Antibody edits against a Ruminococcus acyl-CoA thioesterase

The target is acyl-CoA thioesterase from Ruminococcus sp.: MNIIKPYERKVFFYETDKMSIMHHSNYIRIFEETRVDFLRQAGMPFGVIEDSGLMMPVLSVECRYKSPLHFDEQFAVYPLITKFNGVSLCLSYKVISRDSGRLCAEGTSSHCFTDLSLKPVRTKHSHPEIYQIFADYTGVEITD

Starting antibody Fv, numbered sequentially along each chain: VH: EVQLVESGGGLVQPGGSLRLSCAASEFSINILAMSWVRQAPGKGLEWVSVIDYEGDTDYADSVKGRFTISRDSSKNTLYLQMNSLRAEDTAVYYCARLGGIPIFAYWGQGTLVTVSS VL: DIQMTQPPSPLFASVGDRVTITCRASQSIRILLAWYQQKPGKAPKLLIYKASTLESGVPSRFSGSGSETEFTLTISSLQPDDFATYYCQQFRSYPLTFGQGTKVEIK

The two are predicted to dock like this:
């Protein structure tokens, strides 16, 4: 239903380091999981975007670590589209522990839209329905 | 241009049934959520039902259990099956396409349903 | 459920007036509010979404503001085409709900 919910799951054992804490590198993968889940909920699952001939490569990712997540801890990730102009896209992420309510990590990512040859695409004209979904969600905070 | 054309309205007795249709053109009804919104004569707008691209549905409490939203991708058509109709269901019924967020960017012209003895 | 309240209709105004229509939510909806215009015998038309974002093709004399529970639609200089009924709609949660409407009539 097109009211987006945060991405939620537990920390898996293989994601932890020898201190039983989520390895810092896994937050980058969790941000990707969040984007995929967001697109599915927004009515543009990843397969539909790919079948339309559109790619969305990552240009940059940043993560700031605030509080650790431990094995089997439940967490939620709240994406926010902070900027979108039809060519480039920026998101922010907040990772919240469901067990403690603490802010565990914050992140950002930047992306562009390309064709299958990695050439930039202006989605407003080439993919107007995809464009409108990203434009609609720009600045819309996700809550429970 | 995007067009939504409702049909199937008419006069029906209380307890009766009616199926509304909404033919969509210039877009696929499978990509974004679709909704029915109604307006009783001289009254305001009331959301009735939604179906999303995954086929999940939701309904206003006033129609839950009596109305069923559905779609046929091969005909690019949205339906509202209305059963056990009551006088308070009398309204103009609009077909609407939601955006990526639940706003009503495109509306049909509406079809009148009158529930009366 | 989130209830949306608009002031009693009608609102009387003259061409050229600055018109302000208010909408109140029963709980915080952040900026998840849309405004619609409806003329007699016609379907509603989306004017503004996300409280302040103007829909494509809508004249710039329309603007929206507000957040949380208090929202306004402003027409900076009322035109003859603007005599209509205006509805707010929240989209924070289902069921989606509308205000009861504010009719702008000629004074």
């Amino acid at each position: 239903m097109n009211i987006i919910k945060p991405y939620e799951r537990k920390v898996f054992f293989y994601e932890t380091d020898k201190m039983s804490i989520m390895h810092h590198s896994n937050y980058i993968r969790i941000f990707e999981e969040t984007r995929v889940d967001f697109l599915r909920q927004a009515g543009m699952p990843f397969g539909v975007i790919e079948d339309s001939g559109l790619m969305m490569p990552v240009l940059s990712v940043e993560c700031r670590y605030k509080s650790p997540l431990h094995f089997d801890e439940q967490f939620a990730v709240y994406p926010l589209i902070t900027k979108f102009n039809g060519v480039s896209l920026c998101l922010s992420y907040k990772v919240i522990s469901r067990d403690s309510g603490r802010l565990c990590a914050e992140g950002t990512s930047s992306h562009c839209f390309t064709d299958l040859s990695l050439k930039p695409v202006r989605t407003k004209h080439s993919h107007p329905e995809i464009y409108q979904i990203f434009a609609d969600y720009t600045g819309v905070e996700i809550t429970d | 241009e995007v067009q939504l054309v409702e049909s199937g309205g008419g006069l029906v007795q209380p307890g009766g049934s009616l199926r509304l249709s909404c033919a969509a053109s210039e877009f696929s009804i499978n990509i974004l959520a679709m909704s029915w919104v109604r307006q009783a004569p001289g009254k305001g707008l009331e959301w009735v039902s939604v179906i999303d691209y995954e086929g999940d549905t939701d309904y206003a409490d006033s129609v839950k259990g009596r109305f069923t939203i559905s779609r046929d991708s091969s005909k690019n058509t949205l339906y509202l099956q209305m059963n056990s109709l009551r006088a308070e269901d009398t309204a103009v019924y609009y077909c609407a396409r939601l955006g990526g967020i639940p706003i009503f960017a495109y509306w049909g012209q509406g079809t009148l349903v009158t529930v009366s003895s | 459920d989130i209830q949306m309240t608009q002031p009693p209709s009608p609102l009387f105004a003259s061409v050229g007036d600055r018109v302000t229509i208010t909408c109140r939510a029963s709980q915080s909806i952040r900026i998840l509010l849309a405004w619609y215009q409806q003329k007699p015998g016609k379907a509603p038309k989306l004017l503004i979404y996300k409280a302040s974002t103007l829909e494509s093709g809508v004249p710039s004399r329309f603007s929206g503001s507000g957040s949380e529970t208090e929202f306004t639609l402003t027409i900076s200089s009322l035109q003859p085409d603007d005599f209509a009924t205006y509805y707010c709609q929240q989209f924070r949660s289902y069921p989606l709900t509308f205000g009861q409407g504010t009719k702008v009539e000629i004074k």

All structures here are predictions, and each binding outcome is computed from the modelled interface rather than measured.

Variant 1. Heavy-chain p.Tyr53Ser is predicted to weaken binding sharply. In the starting design, this CDR-H2 tyrosine lies against target Arg40 and Gly43 and hydrogen bonds to the Arg40 backbone. Serine keeps a hydroxyl but has neither the reach nor the flat ring, which suits the exposed backbone around a glycine. The variant has no reliable docked structure, so the loss of those contacts is an inferred cause. The starting design remains the incumbent.

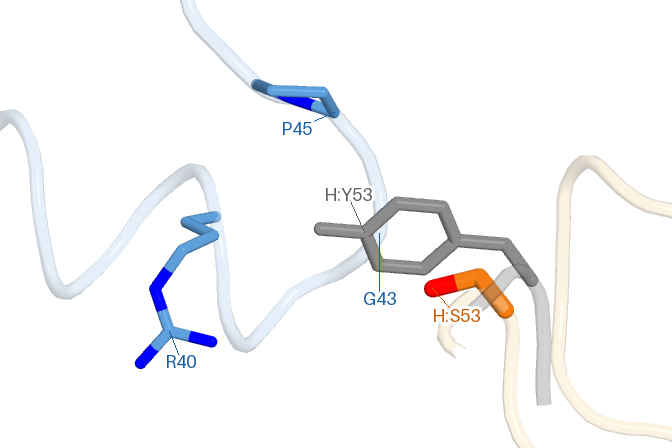
Heavy-chain p.Tyr53Ser beside target Arg40, Gly43 and Pro45, with the old side chain gray, the new one orange and target residues blue, as in all the close-ups. Dashes in these pictures mark polar contacts in a single prediction; the discussion ignores those that don't recur across predictions.

Variant 2. With heavy-chain p.Pro102Tyr, predicted binding is much weaker. Pro102 in CDR-H3 rests against target Asn2 and Ile3, near the start of the target chain. Proline is compact and restricts the backbone, so tyrosine may both crowd this spot and loosen the loop. No dependable pose emerges to separate the two possibilities, and proline stays.

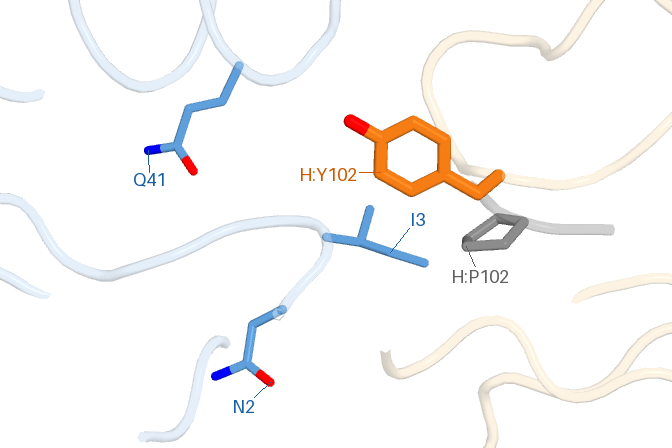
Heavy-chain p.Pro102Tyr with target Asn2, Ile3 and Gln41.

Variant 3. Heavy-chain p.Glu54Asp makes predicted binding far weaker. Glu54 in CDR-H2 forms a salt bridge with target Arg40, whereas the aspartate variant cannot be placed on the target with confidence. The charge is the same, but the side chain is one methylene shorter. The likely lesson is that this salt bridge depends on reach as well as charge, and glutamate is retained.

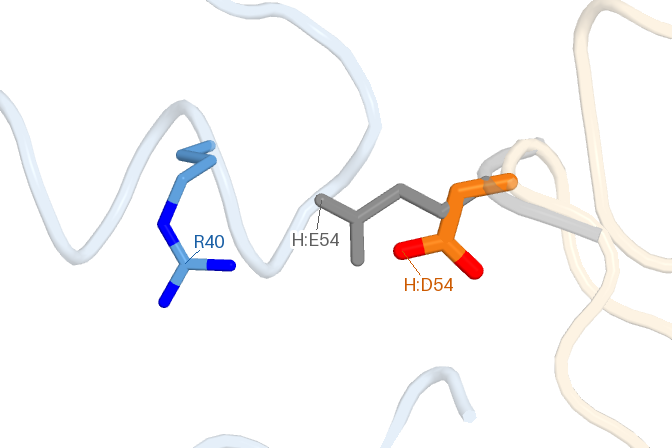
Heavy-chain p.Glu54Asp with target Arg40.

Variant 4. Heavy-chain p.Asp52Asn is predicted to weaken binding. Asp52, also in CDR-H2, touches target Met1 and hydrogen bonds to its backbone. Asparagine is nearly the same size but neutral, and it trades one acceptor oxygen for a donor group. A carboxylate plausibly suits the target's amino terminus better, although the variant's placement is too uncertain to confirm that. The incumbent keeps its aspartate.

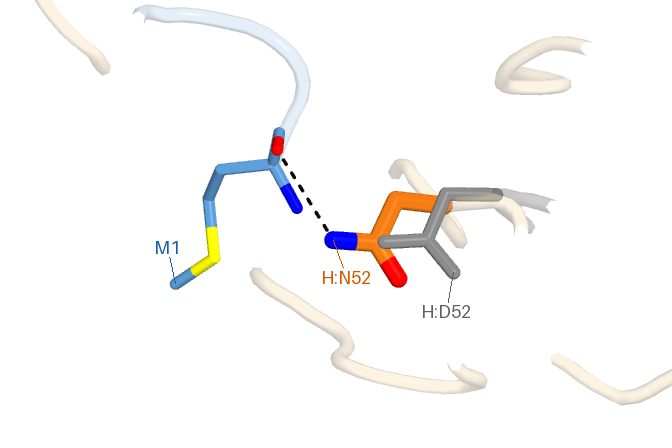
Heavy-chain p.Asp52Asn with target Met1.

Variant 5. Light-chain p.Arg92Tyr leaves predicted binding about the same. Arg92 in CDR-L3 only grazes target Ile3 and Thr143, while tyrosine settles against Thr143. Neither losing the charge nor gaining that contact makes an evident difference, which suggests a peripheral position. The edit is not carried forward.

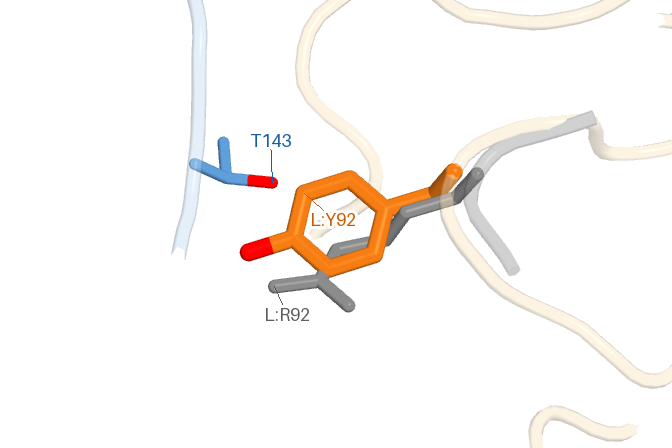
Light-chain p.Arg92Tyr with target Thr143.

Variant 6. For light-chain p.Tyr94Leu, predicted binding is far weaker. This CDR-L3 tyrosine sits against target Met1 and Ile3 and hydrogen bonds to Asn2, engaging all of the first three residues. Leucine is hydrophobic, but it has no broad ring face and no hydroxyl. Either loss could matter, and the modelling offers no trustworthy complex to tell them apart. Tyrosine stays.

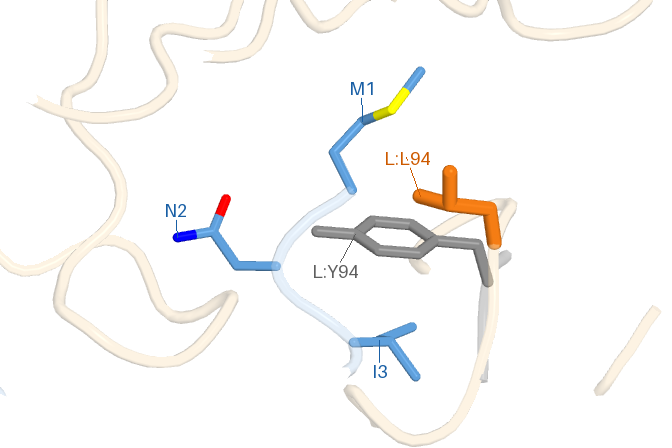
Light-chain p.Tyr94Leu with target Met1, Asn2 and Ile3.

Variant 7. Light-chain p.Lys50Thr is predicted to weaken binding substantially. Lys50 in CDR-L2 hydrogen bonds to the backbones of target Ala135, Asp136 and Thr138 and leans on Val140. This is where a target helix ends, and the free carbonyls at a helix end are good partners for an ammonium group. Threonine is short and uncharged, so it probably cannot cap them. The variant finds no convincing pose, and the starting design is still the incumbent.

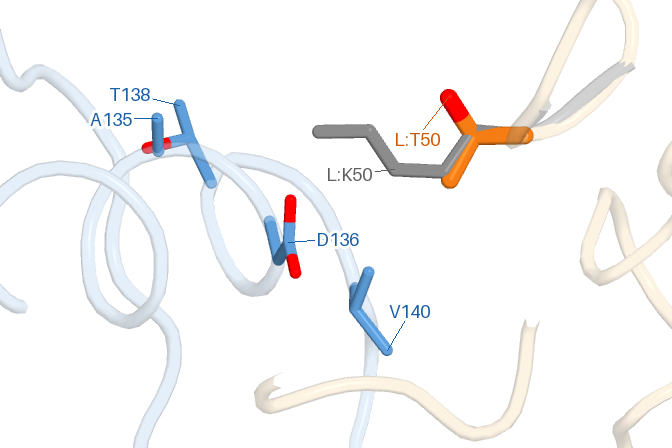
Light-chain p.Lys50Thr, laid onto the earlier design's pose, with target Ala135, Asp136, Thr138 and Val140.

Variant 8. Heavy-chain p.Ser28Thr is predicted to strengthen binding. Neither serine nor threonine makes a consistent target contact from this CDR-H1 position, so the contacts do not explain the gain. A branched side chain could influence the loop's shape, but that is speculation. This variant becomes the incumbent.

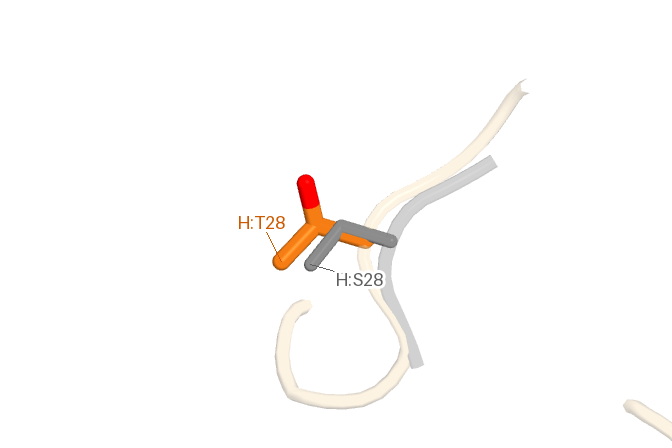
Heavy-chain p.Ser28Thr, with no target residue near enough to be drawn.

Variant 9. With heavy-chain p.Gly99Arg, predicted binding is stronger. Gly99 in CDR-H3 barely brushes target Asn2 and Asp136. Arginine forms a salt bridge with Asp136, lies along Gln132 and hydrogen bonds to Asn2 through its own backbone. Elsewhere, heavy-chain Ile31 gains contact with target Pro45 and heavy-chain Asp58 with target Met1, while heavy-chain Gly100 loses its backbone hydrogen bond to target Asp136. A long, positive side chain reaching an acidic residue on the helix is the most plausible source of the gain. The new incumbent carries both heavy-chain Thr28 and Arg99.

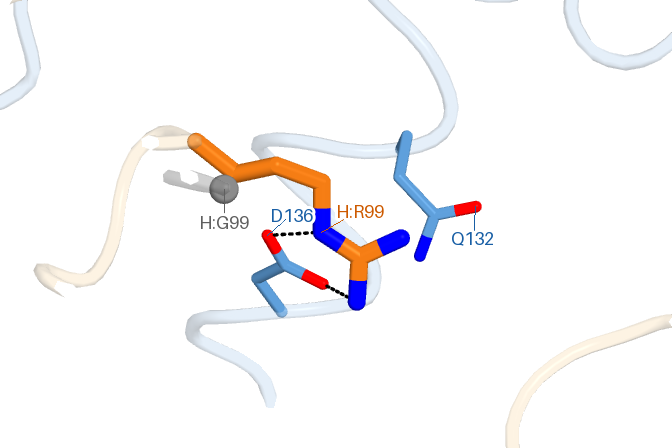
Heavy-chain p.Gly99Arg with target Gln132 and Asp136.

Variant 10. Heavy-chain p.Thr28Ser, a reversion, leaves predicted binding essentially unchanged. In the incumbent, Thr28 just skims target Glu129, and serine makes no lasting contact. Heavy-chain Ile29 also loses its contact with target Ile130, and heavy-chain Ile31 those with target Gly43 and Pro45, at no evident cost. The earlier benefit of threonine therefore does not clearly persist once heavy-chain Arg99 is present. The incumbent stays, with Thr28.

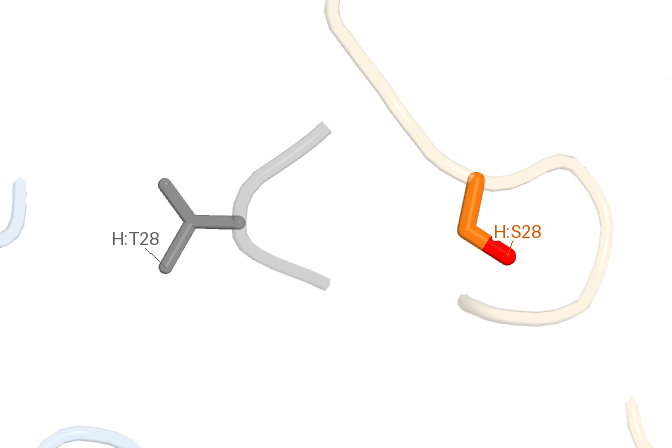
Heavy-chain p.Thr28Ser, with the old binder laid onto the new pose and no target residue close enough to show.

Variant 11. Predicted binding is weaker with heavy-chain p.Ile31Ala. Ile31 in CDR-H1 covers a nonpolar patch made of target Gly43, Pro45 and Val48, whereas alanine only just reaches Gly43. Heavy-chain Ile29 and Leu32 also lose their contacts with target Ile130 and Ile133, respectively. Isoleucine's bulk seems to help seat the loop on this hydrophobic surface, though variant 10 shows that some of these contacts can lapse without penalty. Ile31 is kept.

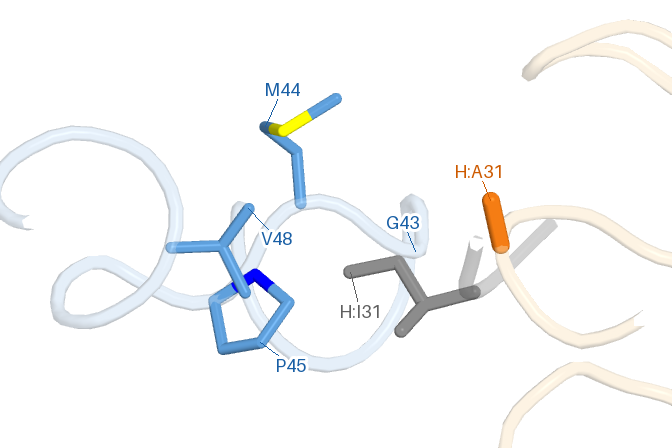
Heavy-chain p.Ile31Ala with target Gly43, Met44, Pro45 and Val48.

Variant 12. Heavy-chain p.Arg99Tyr is predicted to weaken binding greatly. It removes the arginine that pairs with target Asp136, contacts Gln132 and makes a backbone hydrogen bond to Asn2, and no credible complex results. Loss of charge may not be the whole story, since the designs with glycine here could still dock. A rigid ring probably fits poorly where a flexible arginine can thread through. Arginine stays.

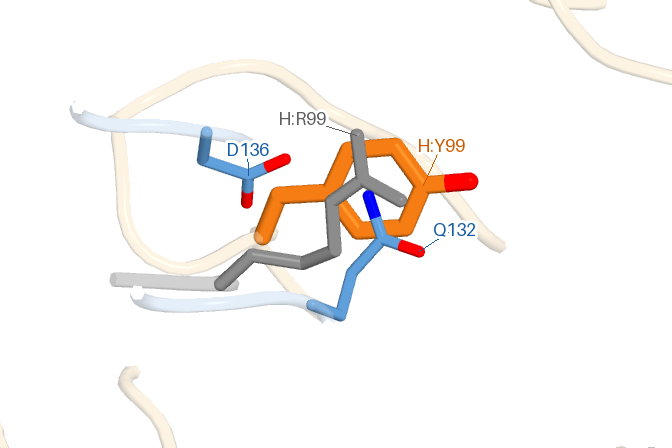
Heavy-chain p.Arg99Tyr with target Gln132 and Asp136.

Variant 13. Heavy-chain p.Ile101Tyr gives much weaker predicted binding. Ile101 in CDR-H3 nestles against target Asp136 and Tyr137. Tyrosine keeps both contacts, extends to Val140, and makes hydrogen bonds to the Asp136 backbone and, through its own backbone, to Tyr137. Light-chain Arg30 and Tyr49 also gain hydrogen bonds, to the target's Glu141 backbone and Asp136 respectively. However, heavy-chain Arg99 loses its bond to target Asn2, and light-chain Lys50 loses both its bond to the target's Thr138 backbone and its contact with Val140. The larger ring may be displacing that lysine, so new contacts come at the expense of better ones. The incumbent keeps isoleucine.

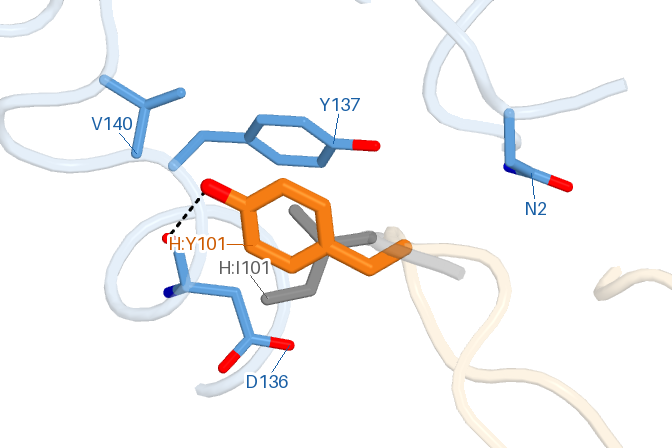
Heavy-chain p.Ile101Tyr with target Asn2, Asp136, Tyr137 and Val140.

Variant 14. Light-chain p.Arg92Leu has no appreciable effect on predicted binding. Arginine's glancing contacts with target Ile3 and Thr143 give way to an equally faint one with Ile3, and light-chain Arg30 picks up a hydrogen bond to the target's Glu141 backbone. Charged, aromatic and aliphatic residues have now fared alike here, as expected at the rim of an interface. The edit is not adopted.

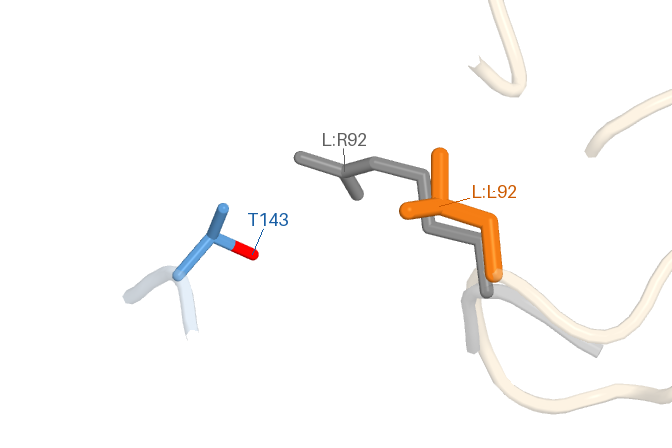
Light-chain p.Arg92Leu with target Thr143.

Variant 15. With heavy-chain p.Leu32Gly, predicted binding holds roughly steady. Leu32 in CDR-H1 rests on target Ile133, and glycine has no regular partner. Heavy-chain Ile29 loses contact with target Ile130, and heavy-chain Ile31 with target Gly43 and Pro45. Meanwhile, light-chain Leu32 gains contact with target Val140, and light-chain Tyr94 a hydrogen bond to target Asn2. Those gains may offset the losses, or the leucine may simply contribute little. The incumbent is unchanged.

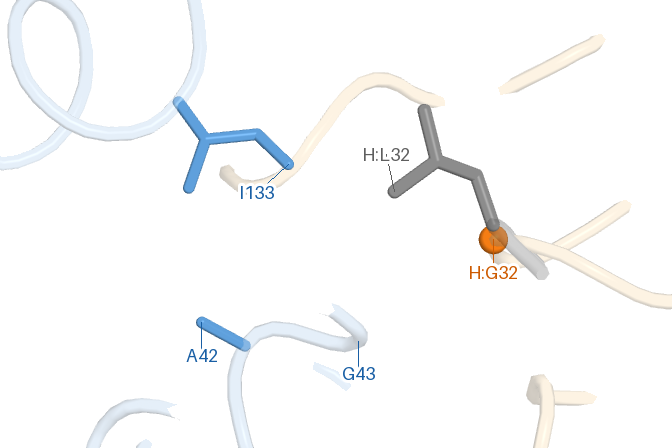
Heavy-chain p.Leu32Gly with target Ala42, Gly43 and Ile133.

The best design overall is variant 9, heavy-chain p.Ser28Thr + p.Gly99Arg. Its predicted binding is far stronger than that of the starting design, and its interface is modelled with moderate confidence.

Final sequence: VH: EVQLVESGGGLVQPGGSLRLSCAASEFTINILAMSWVRQAPGKGLEWVSVIDYEGDTDYADSVKGRFTISRDSSKNTLYLQMNSLRAEDTAVYYCARLRGIPIFAYWGQGTLVTVSS VL: DIQMTQPPSPLFASVGDRVTITCRASQSIRILLAWYQQKPGKAPKLLIYKASTLESGVPSRFSGSGSETEFTLTISSLQPDDFATYYCQQFRSYPLTFGQGTKVEIK

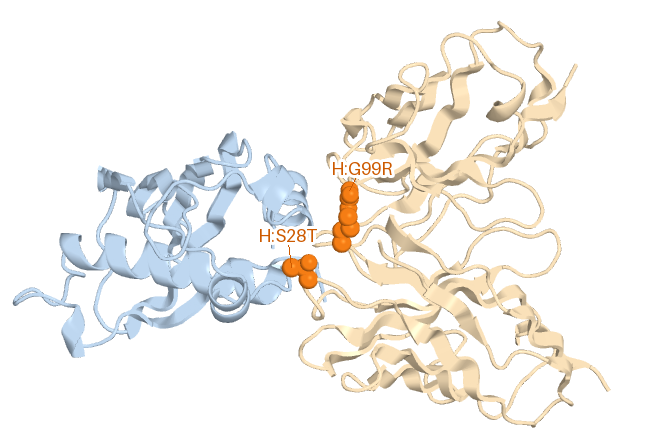
The whole final complex, with the target pale blue, the binder pale orange and the side chains that differ from the start as orange spheres.

The predictions favor a binder that holds three parts of this target together. At the target's first three residues, they favor an acidic heavy-chain Asp52, a compact heavy-chain Pro102 and an aromatic, hydrogen-bonding light-chain Tyr94. From target Arg40 to Val48, they favor the ring of heavy-chain Tyr53, the full reach of heavy-chain Glu54 and the hydrophobic bulk of heavy-chain Ile31. Around target Asp136 and the end of its helix, they favor two long positive side chains, heavy-chain Arg99 for the carboxylate and light-chain Lys50 for the backbone carbonyls, with the moderately sized heavy-chain Ile101 alongside.

Light-chain position 92 and heavy-chain position 32 tolerate the substitutions tried, and heavy-chain position 28 matters little once Arg99 is in place. The edits to avoid, by these predictions, are those that shorten or neutralize the charged anchors, trim the side chains at heavy-chain 31 and 53 or light-chain 94, or put tyrosine at heavy-chain 99, 101 or 102.